The target is the SSB domain of the single-stranded DNA-binding protein from Agrobacterium fabrum, a protein that coats and protects exposed DNA strands. The site of interest is a stretch of beta strands and their adjoining loops.

Target sequence: VNKVILIGNVGADPEIRRTQDGRPIANLRIATSETWRDRNSGERKEKTEWHTVVVFNEGLCKVVEQYVKKGAKLYIEGQLQTRKWQDQTGNDRYSTEIVLQGFNSTL

The starting binder is a 120-residue nanobody: QVQLQESGGGLVQAGGSLRLSCAASGSIESAYLLDWDRQAPGKQRELVATIYYFDYTEYADSVKGRFTISRDNAKNTVYLQMNSLKPEDTAVYYCNARFLDEDYDFKSYWGQGTQVTVSS

Predicted complex (target, then binder):
Amino acid sequence: VNKVILIGNVGADPEIRRTQDGRPIANLRIATSETWRDRNSGERKEKTEWHTVVVFNEGLCKVVEQYVKKGAKLYIEGQLQTRKWQDQTGNDRYSTEIVLQGFNSTL
Amino acid sequence: QVQLQESGGGLVQAGGSLRLSCAASGSIESAYLLDWDRQAPGKQRELVATIYYFDYTEYADSVKGRFTISRDNAKNTVYLQMNSLKPEDTAVYYCNARFLDEDYDFKSYWGQGTQVTVSS
Repeated sequence: VNKVILIGNVGADPEIRRTQDGRPIANLRIATSETWRDRNSGERKEKTEWHTVVVFNEGLCKVVEQYVKKGAKLYIEGQLQTRKWQDQTGNDRYSTEIVLQGFNSTL
Repeated sequence: QVQLQESGGGLVQAGGSLRLSCAASGSIESAYLLDWDRQAPGKQRELVATIYYFDYTEYADSVKGRFTISRDNAKNTVYLQMNSLKPEDTAVYYCNARFLDEDYDFKSYWGQGTQVTVSS
């Protein structure tokens, strides 16, 4: 089973790009945070993890464009996918994304 | 800087099949999107088929059930299997590879095209 569930906050206004034929692709940066109390100091501590969420579903892209702004709290369900790409110097790089595509995805 | 070269086009009778190939000079495994487009004389270029980096495929309504896009990353090659060809499928077919870097800036590379002619 490949299913990811996140509840978190959008870190920047979503970027929506269109392919040459007009298909939308939305990119979201979602922060999830954990808090705990430091055993030694008694102070609250926080750890934030950033996740890249990519939306290929046209209907969901419309929702993102219309309603999602920096700071929005979202519940999402998607699939974990890792893509290989090359940087400007020709080195292989890997990016892990949560992909929202089709009916198996929720925003 | 990826160079793409299509092949496999030609003349075929209606109802026939062709398999187009698009050979890349670099790795297509890292391509975000791989497309086949076509352009008939006097018409605008139209999207025929797409395969995403996670192997999901999409097709134009006019070719669904007849055409299949696929890829072979080891050979750096994208394929379009065209079955049950019709005269309206006559066009120059182009492959396109689209790449994203970490900043999500698209870089797009097009092939030179291969002619497909379907006679009645």

All structures and binding changes here are computed, coming from a model's assessment of each predicted interface rather than from experiments. Numbering runs sequentially along each chain, with no antibody scheme. Each design edits the best binder so far, called the template.

Q: Does the E102→Y design hold on to the target more tightly?

A: Seemingly not; its predicted grip stays similar. The model cannot place the starting binder reliably, and swapping this CDR3 acid for an aromatic ring doesn't change that.

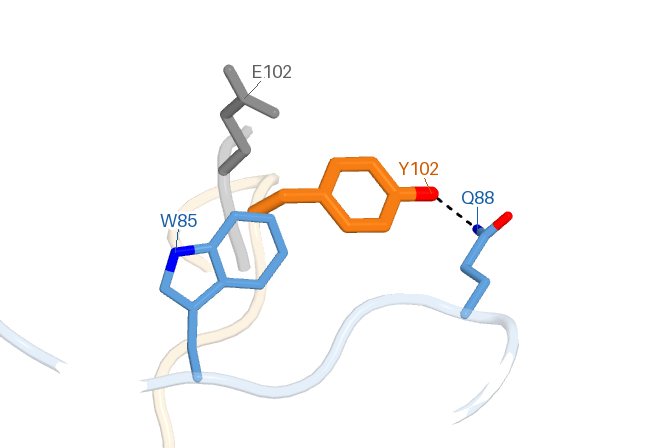
E102→Y with target W85 and Q88, showing the old side chain in gray, the new one in orange and target residues in blue. The close-ups each come from a single predicted structure, whose polar contacts are dashed; some don't hold up in repeat predictions, and the text doesn't count them.

Q: Would Y52→R hurt how this binder sticks to the target?

A: Yes, it's predicted to hurt. A CDR2 ring becomes a flexible positive side chain, but with neither pose trustworthy, no contact explains the drop.

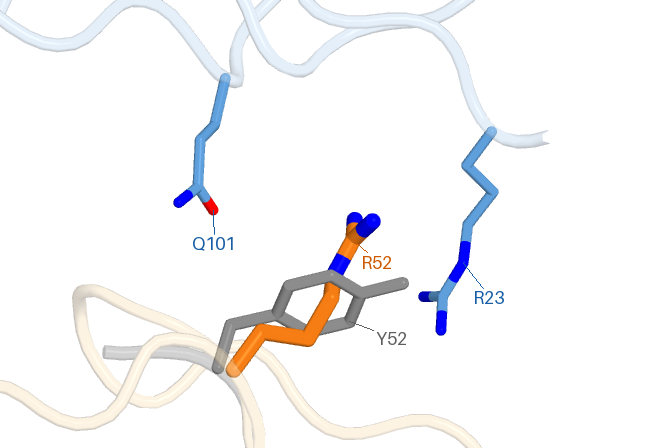
Y52→R with target R23 and Q101, the old binder overlaid on the new pose.

Q: Is it true that L33→F/Y52→N/Y104→H would leave binding unaffected?

A: No, predicted binding drops. All three CDRs change at once and the placement stays uncertain, so no single edit can take the blame.

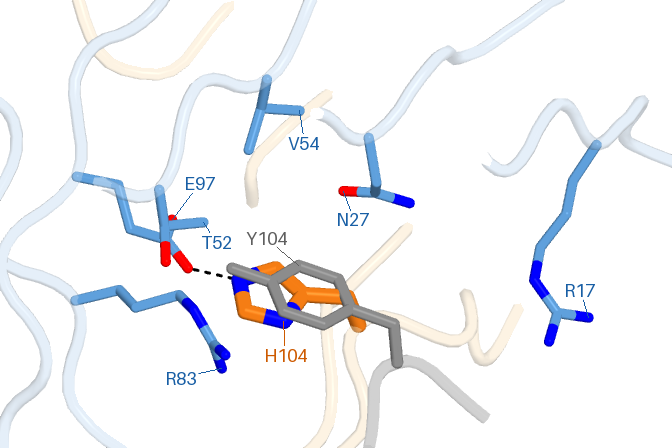
Y104→H with target residues including V54, R83 and E97.

Q: How would F54→L change the interaction with the target?

A: It is expected to weaken it. Leucine keeps this CDR2 position hydrophobic, so the missing ring may matter, though there are no dependable contacts to check.

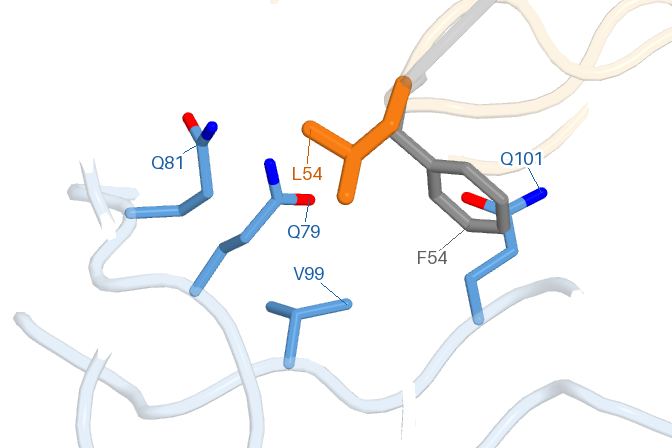
F54→L with target Q81, V99 and Q101, the old binder overlaid on the new pose.

Q: Does the Y32→F design bind more tightly than the template?

A: No, less tightly, by prediction. Only a CDR1 hydroxyl is removed, which hints at a polar role that the unsettled pose cannot confirm.

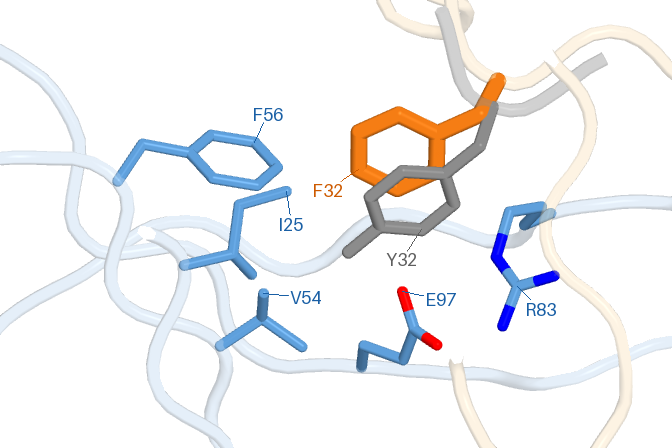
Y32→F with target I25, R83 and E97.

Q: Does E29→T/Y104→T/F106→L give a firmer hold on the target?

A: Seemingly not; the modelled grip is about the same. Removing a CDR1 charge and two CDR3 rings leaves the binder still without a clear position.

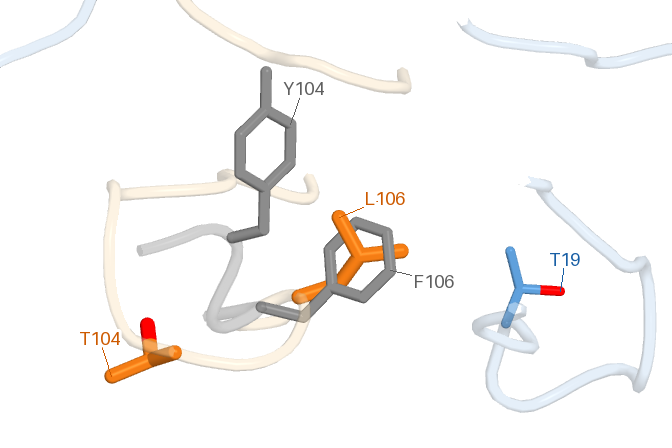
Y104→T/F106→L with target T19, the old binder overlaid on the new pose.

Q: Would Y53→F hurt binding?

A: Yes, it's predicted to hurt. Another tyrosine loses its hydroxyl, this time in CDR2, but the structure is too doubtful to identify a partner.

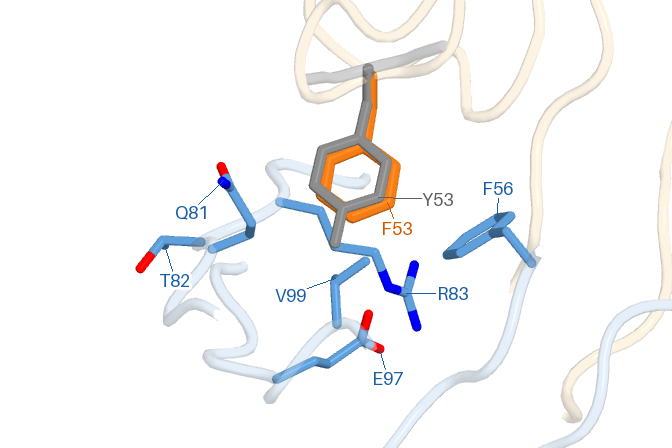
Y53→F with target Q81, T82, R83 and E97.

Q: Is it true that F54→Y would leave binding unaffected?

A: Yes, essentially unaffected in the model. The pose remains uncertain, but since tyrosine is tolerated and leucine is not, binder position 54 appears to prefer an aromatic ring. The starting sequence is still the template.

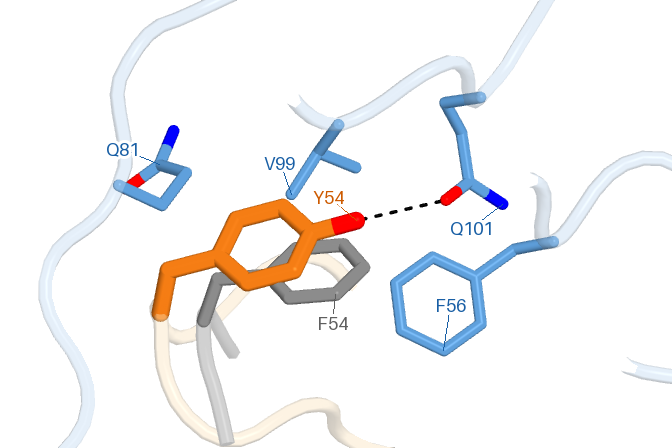
F54→Y with target F56, Q81 and V99.

Q: How would S108→D change the interaction?

A: It is predicted to strengthen it. The binder now takes a well-defined pose, with D108 in CDR3 resting against target Q20. A short carboxylate plausibly suits this polar loop, which offers hydrogen-bond donors. This design becomes the template.

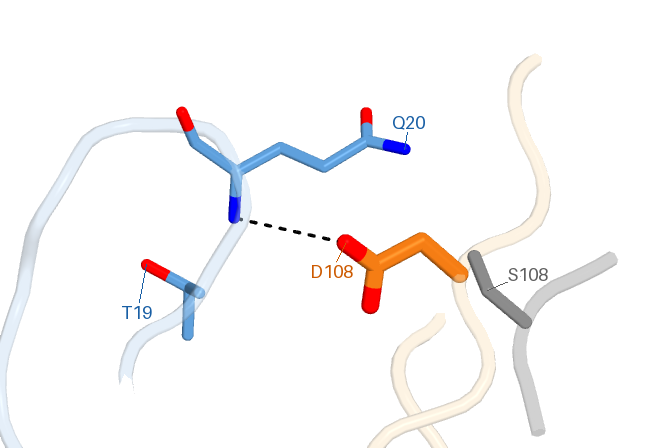
S108→D with target T19 and Q20.

Q: Does the D103→P design bind more tightly than the template?

A: No, it is modelled to bind less tightly. Binder D103, in CDR3, makes a backbone hydrogen bond to target R17, and with proline the pose becomes unreliable. Proline restricts the backbone and lacks an amide hydrogen, either of which could upset this loop.

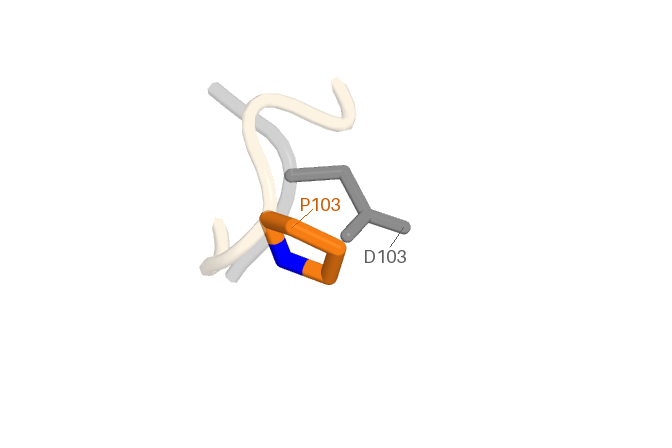
D103→P, with no target residue close enough to draw.

Q: Does the D35→S/F54→A/D108→E design hold on more tightly?

A: Seemingly not; its computed grip loosens. In the template, binder D35 forms a salt bridge with target R23, although it lies near the like-charged target D21. Binder F54 lies against target F56, Q81 and V99, and binder D108 meets target Q20. Changing all three unsettles the pose, and their effects cannot be separated.

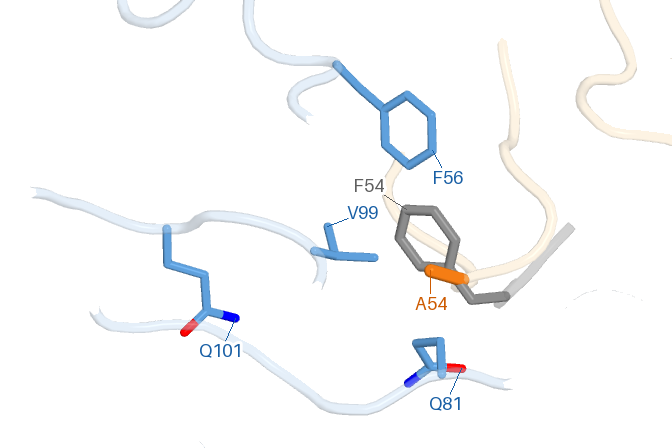
F54→A with target F56, Q81 and V99.

Q: Would L100→A hurt how the binder sticks?

A: No, it's actually predicted to help. The CDR3 leucine leans on target R83, whereas alanine makes a backbone hydrogen bond to it, as does neighbouring binder D101. The smaller side chain may let the main chain approach more closely. Binder Y104 also gains contact with target V54, while binder F106 and D108 lose their packing against target T19 and Q20, respectively. The edit joins the template.

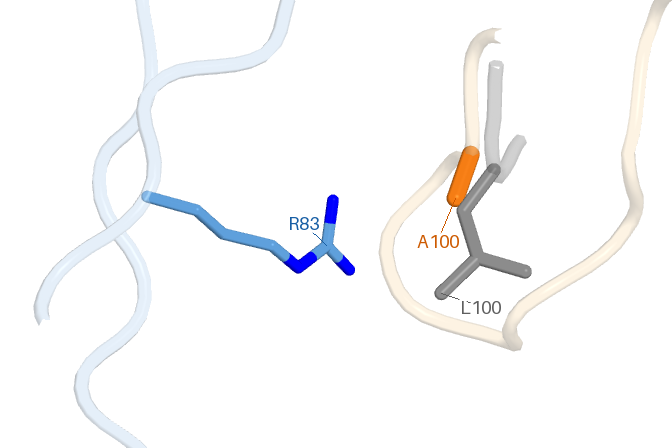
L100→A with target R83.

Q: Is it true that D101→W would leave binding unaffected?

A: No, binding is expected to drop. The backbone bond to target R83 survives, and binder Y32 gains a hydrogen bond to target E97. However, binder E29 no longer nestles against target K84, nor framework L47 against target R23. The bulky ring in CDR3 may shift how the whole binder sits.

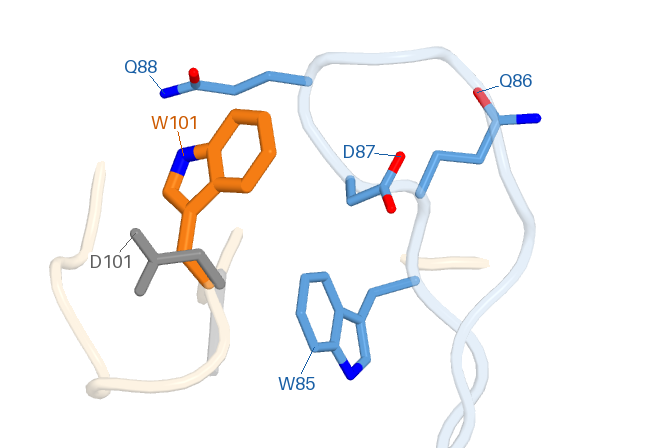
D101→W with target W85, Q86, D87 and Q88.

Q: How would Y104→T change the interaction?

A: It would weaken it, the model predicts. Binder Y104, in CDR3, touches target N27, V54, R83 and E97, and hydrogen-bonds to that glutamate. Threonine keeps only the backbone bond to target R17, probably being too short to span the strands. Losses elsewhere include the salt bridge from binder E29 to target K84. The same edit appears in an earlier neutral triple, but that template has no settled interface to lose.

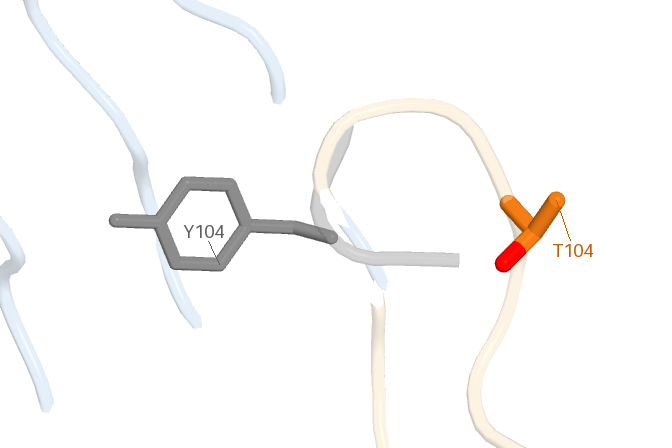
Y104→T, the old binder overlaid on the new pose, with no target residue close enough to draw.

Q: Does the L33→G design bind more tightly than the template?

A: No, about as tightly, by prediction. This CDR1 leucine only grazes target T19, R23 and I25, and glycine makes no consistent contact, so there seems little to lose. Target R23 trades its salt bridge with binder D35 for one with binder E58, and binder Y32 gains a hydrogen bond to target E97. The template is unchanged.

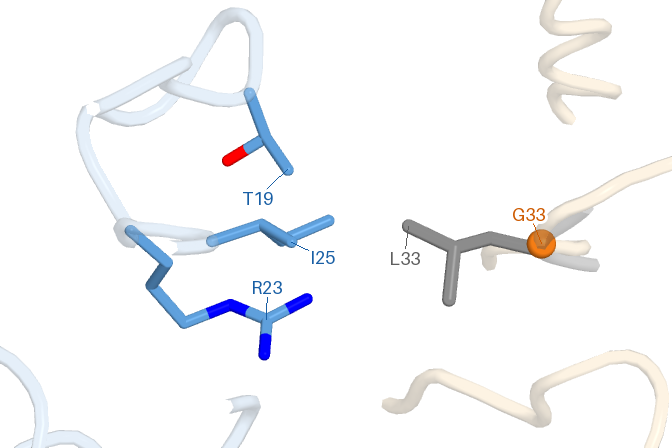
L33→G with target T19, R23 and I25.

Q: Does the E29→D/L33→G/R98→N design hold on more tightly?

A: Seemingly yes, and the predicted gain is large. In CDR3, N98 keeps the arginine's contact with target T19 and adds a hydrogen bond to target R23. A neutral amide plausibly suits that positive neighbour better than another arginine does. In CDR1, D29 retains the salt bridge to target K84, binder S30 takes over the packing there, and G33 just brushes target R23.

Binder Y32 leaves target F56 to engage target E97, and binder T50 loses its hydrogen bond to target R23. L33→G is neutral alone, so the gain probably needs at least one of the other edits, but neither is isolated. All three enter the template.

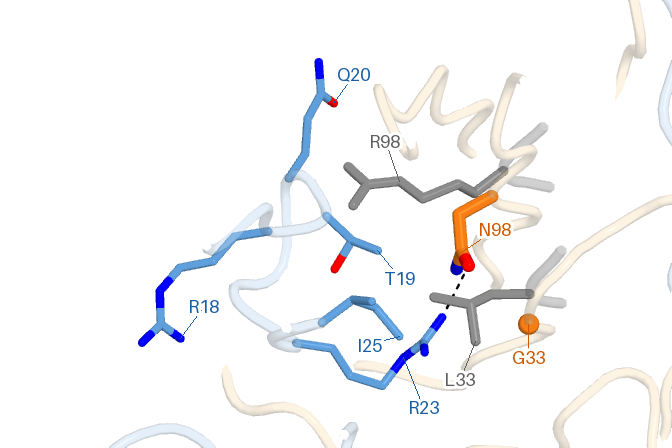
R98→N/L33→G with target T19, R23 and I25.

Q: Would D108→A hurt how the binder sticks?

A: Yes, it's predicted to hurt a great deal. Binder D108 sits against target T19 and Q20 and hydrogen-bonds to the latter's backbone. Alanine keeps only a contact with target Q20, and binder Y32 slips from target R83 and E97 back to target F56. The aspartate's hydrogen bond seems to be worth more than any repulsion from nearby target D21.

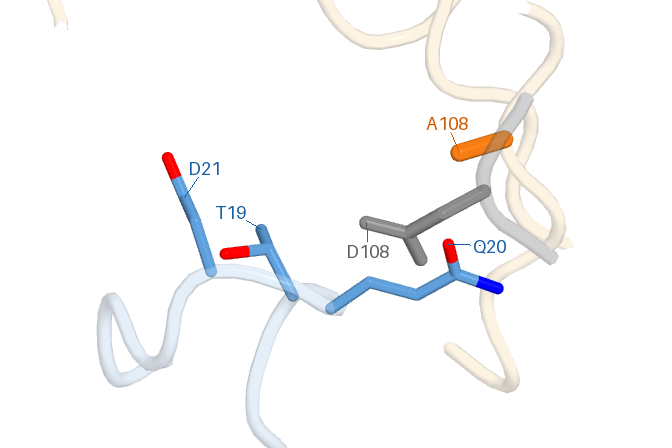
D108→A with target T19, Q20 and D21.

The best design carries E29→D/L33→G/R98→N/L100→A/S108→D, with a confidently modelled interface and far better predicted binding than the start: QVQLQESGGGLVQAGGSLRLSCAASGSIDSAYGLDWDRQAPGKQRELVATIYYFDYTEYADSVKGRFTISRDNAKNTVYLQMNSLKPEDTAVYYCNANFADEDYDFKDYWGQGTQVTVSS

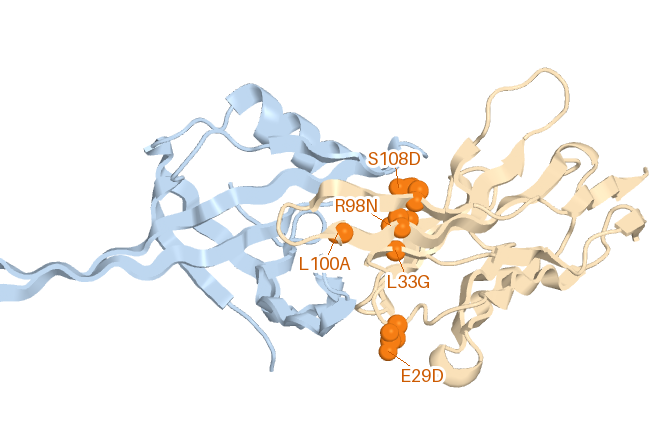
The final complex, with the target in pale blue, the binder in pale orange and side chains that differ from the start as orange spheres.

So what does this target want? At its T19–R23 stretch, the predictions favor short polar partners. The clearest is aspartate at binder position 108, which beats both serine and alanine. Binder N98 and D35 engage target R23, though neither is tested alone.

Across the strands, the predictions favor aromatics: a ring at binder position 54 against target F56 and V99, and tyrosines at binder positions 32, 53 and 104, each hydrogen-bonding to target E97. Binder Y52, against target R23 and F56, is also worth keeping. Of these, only position 104 is tested alone on a well-placed template.

The models also favor a small residue at binder position 100, where the backbone meets target R83, and retain an acid at position 29 facing target K84. They argue against proline at binder position 103, tryptophan at 101, and stripping the interface aromatics of their rings or hydroxyls.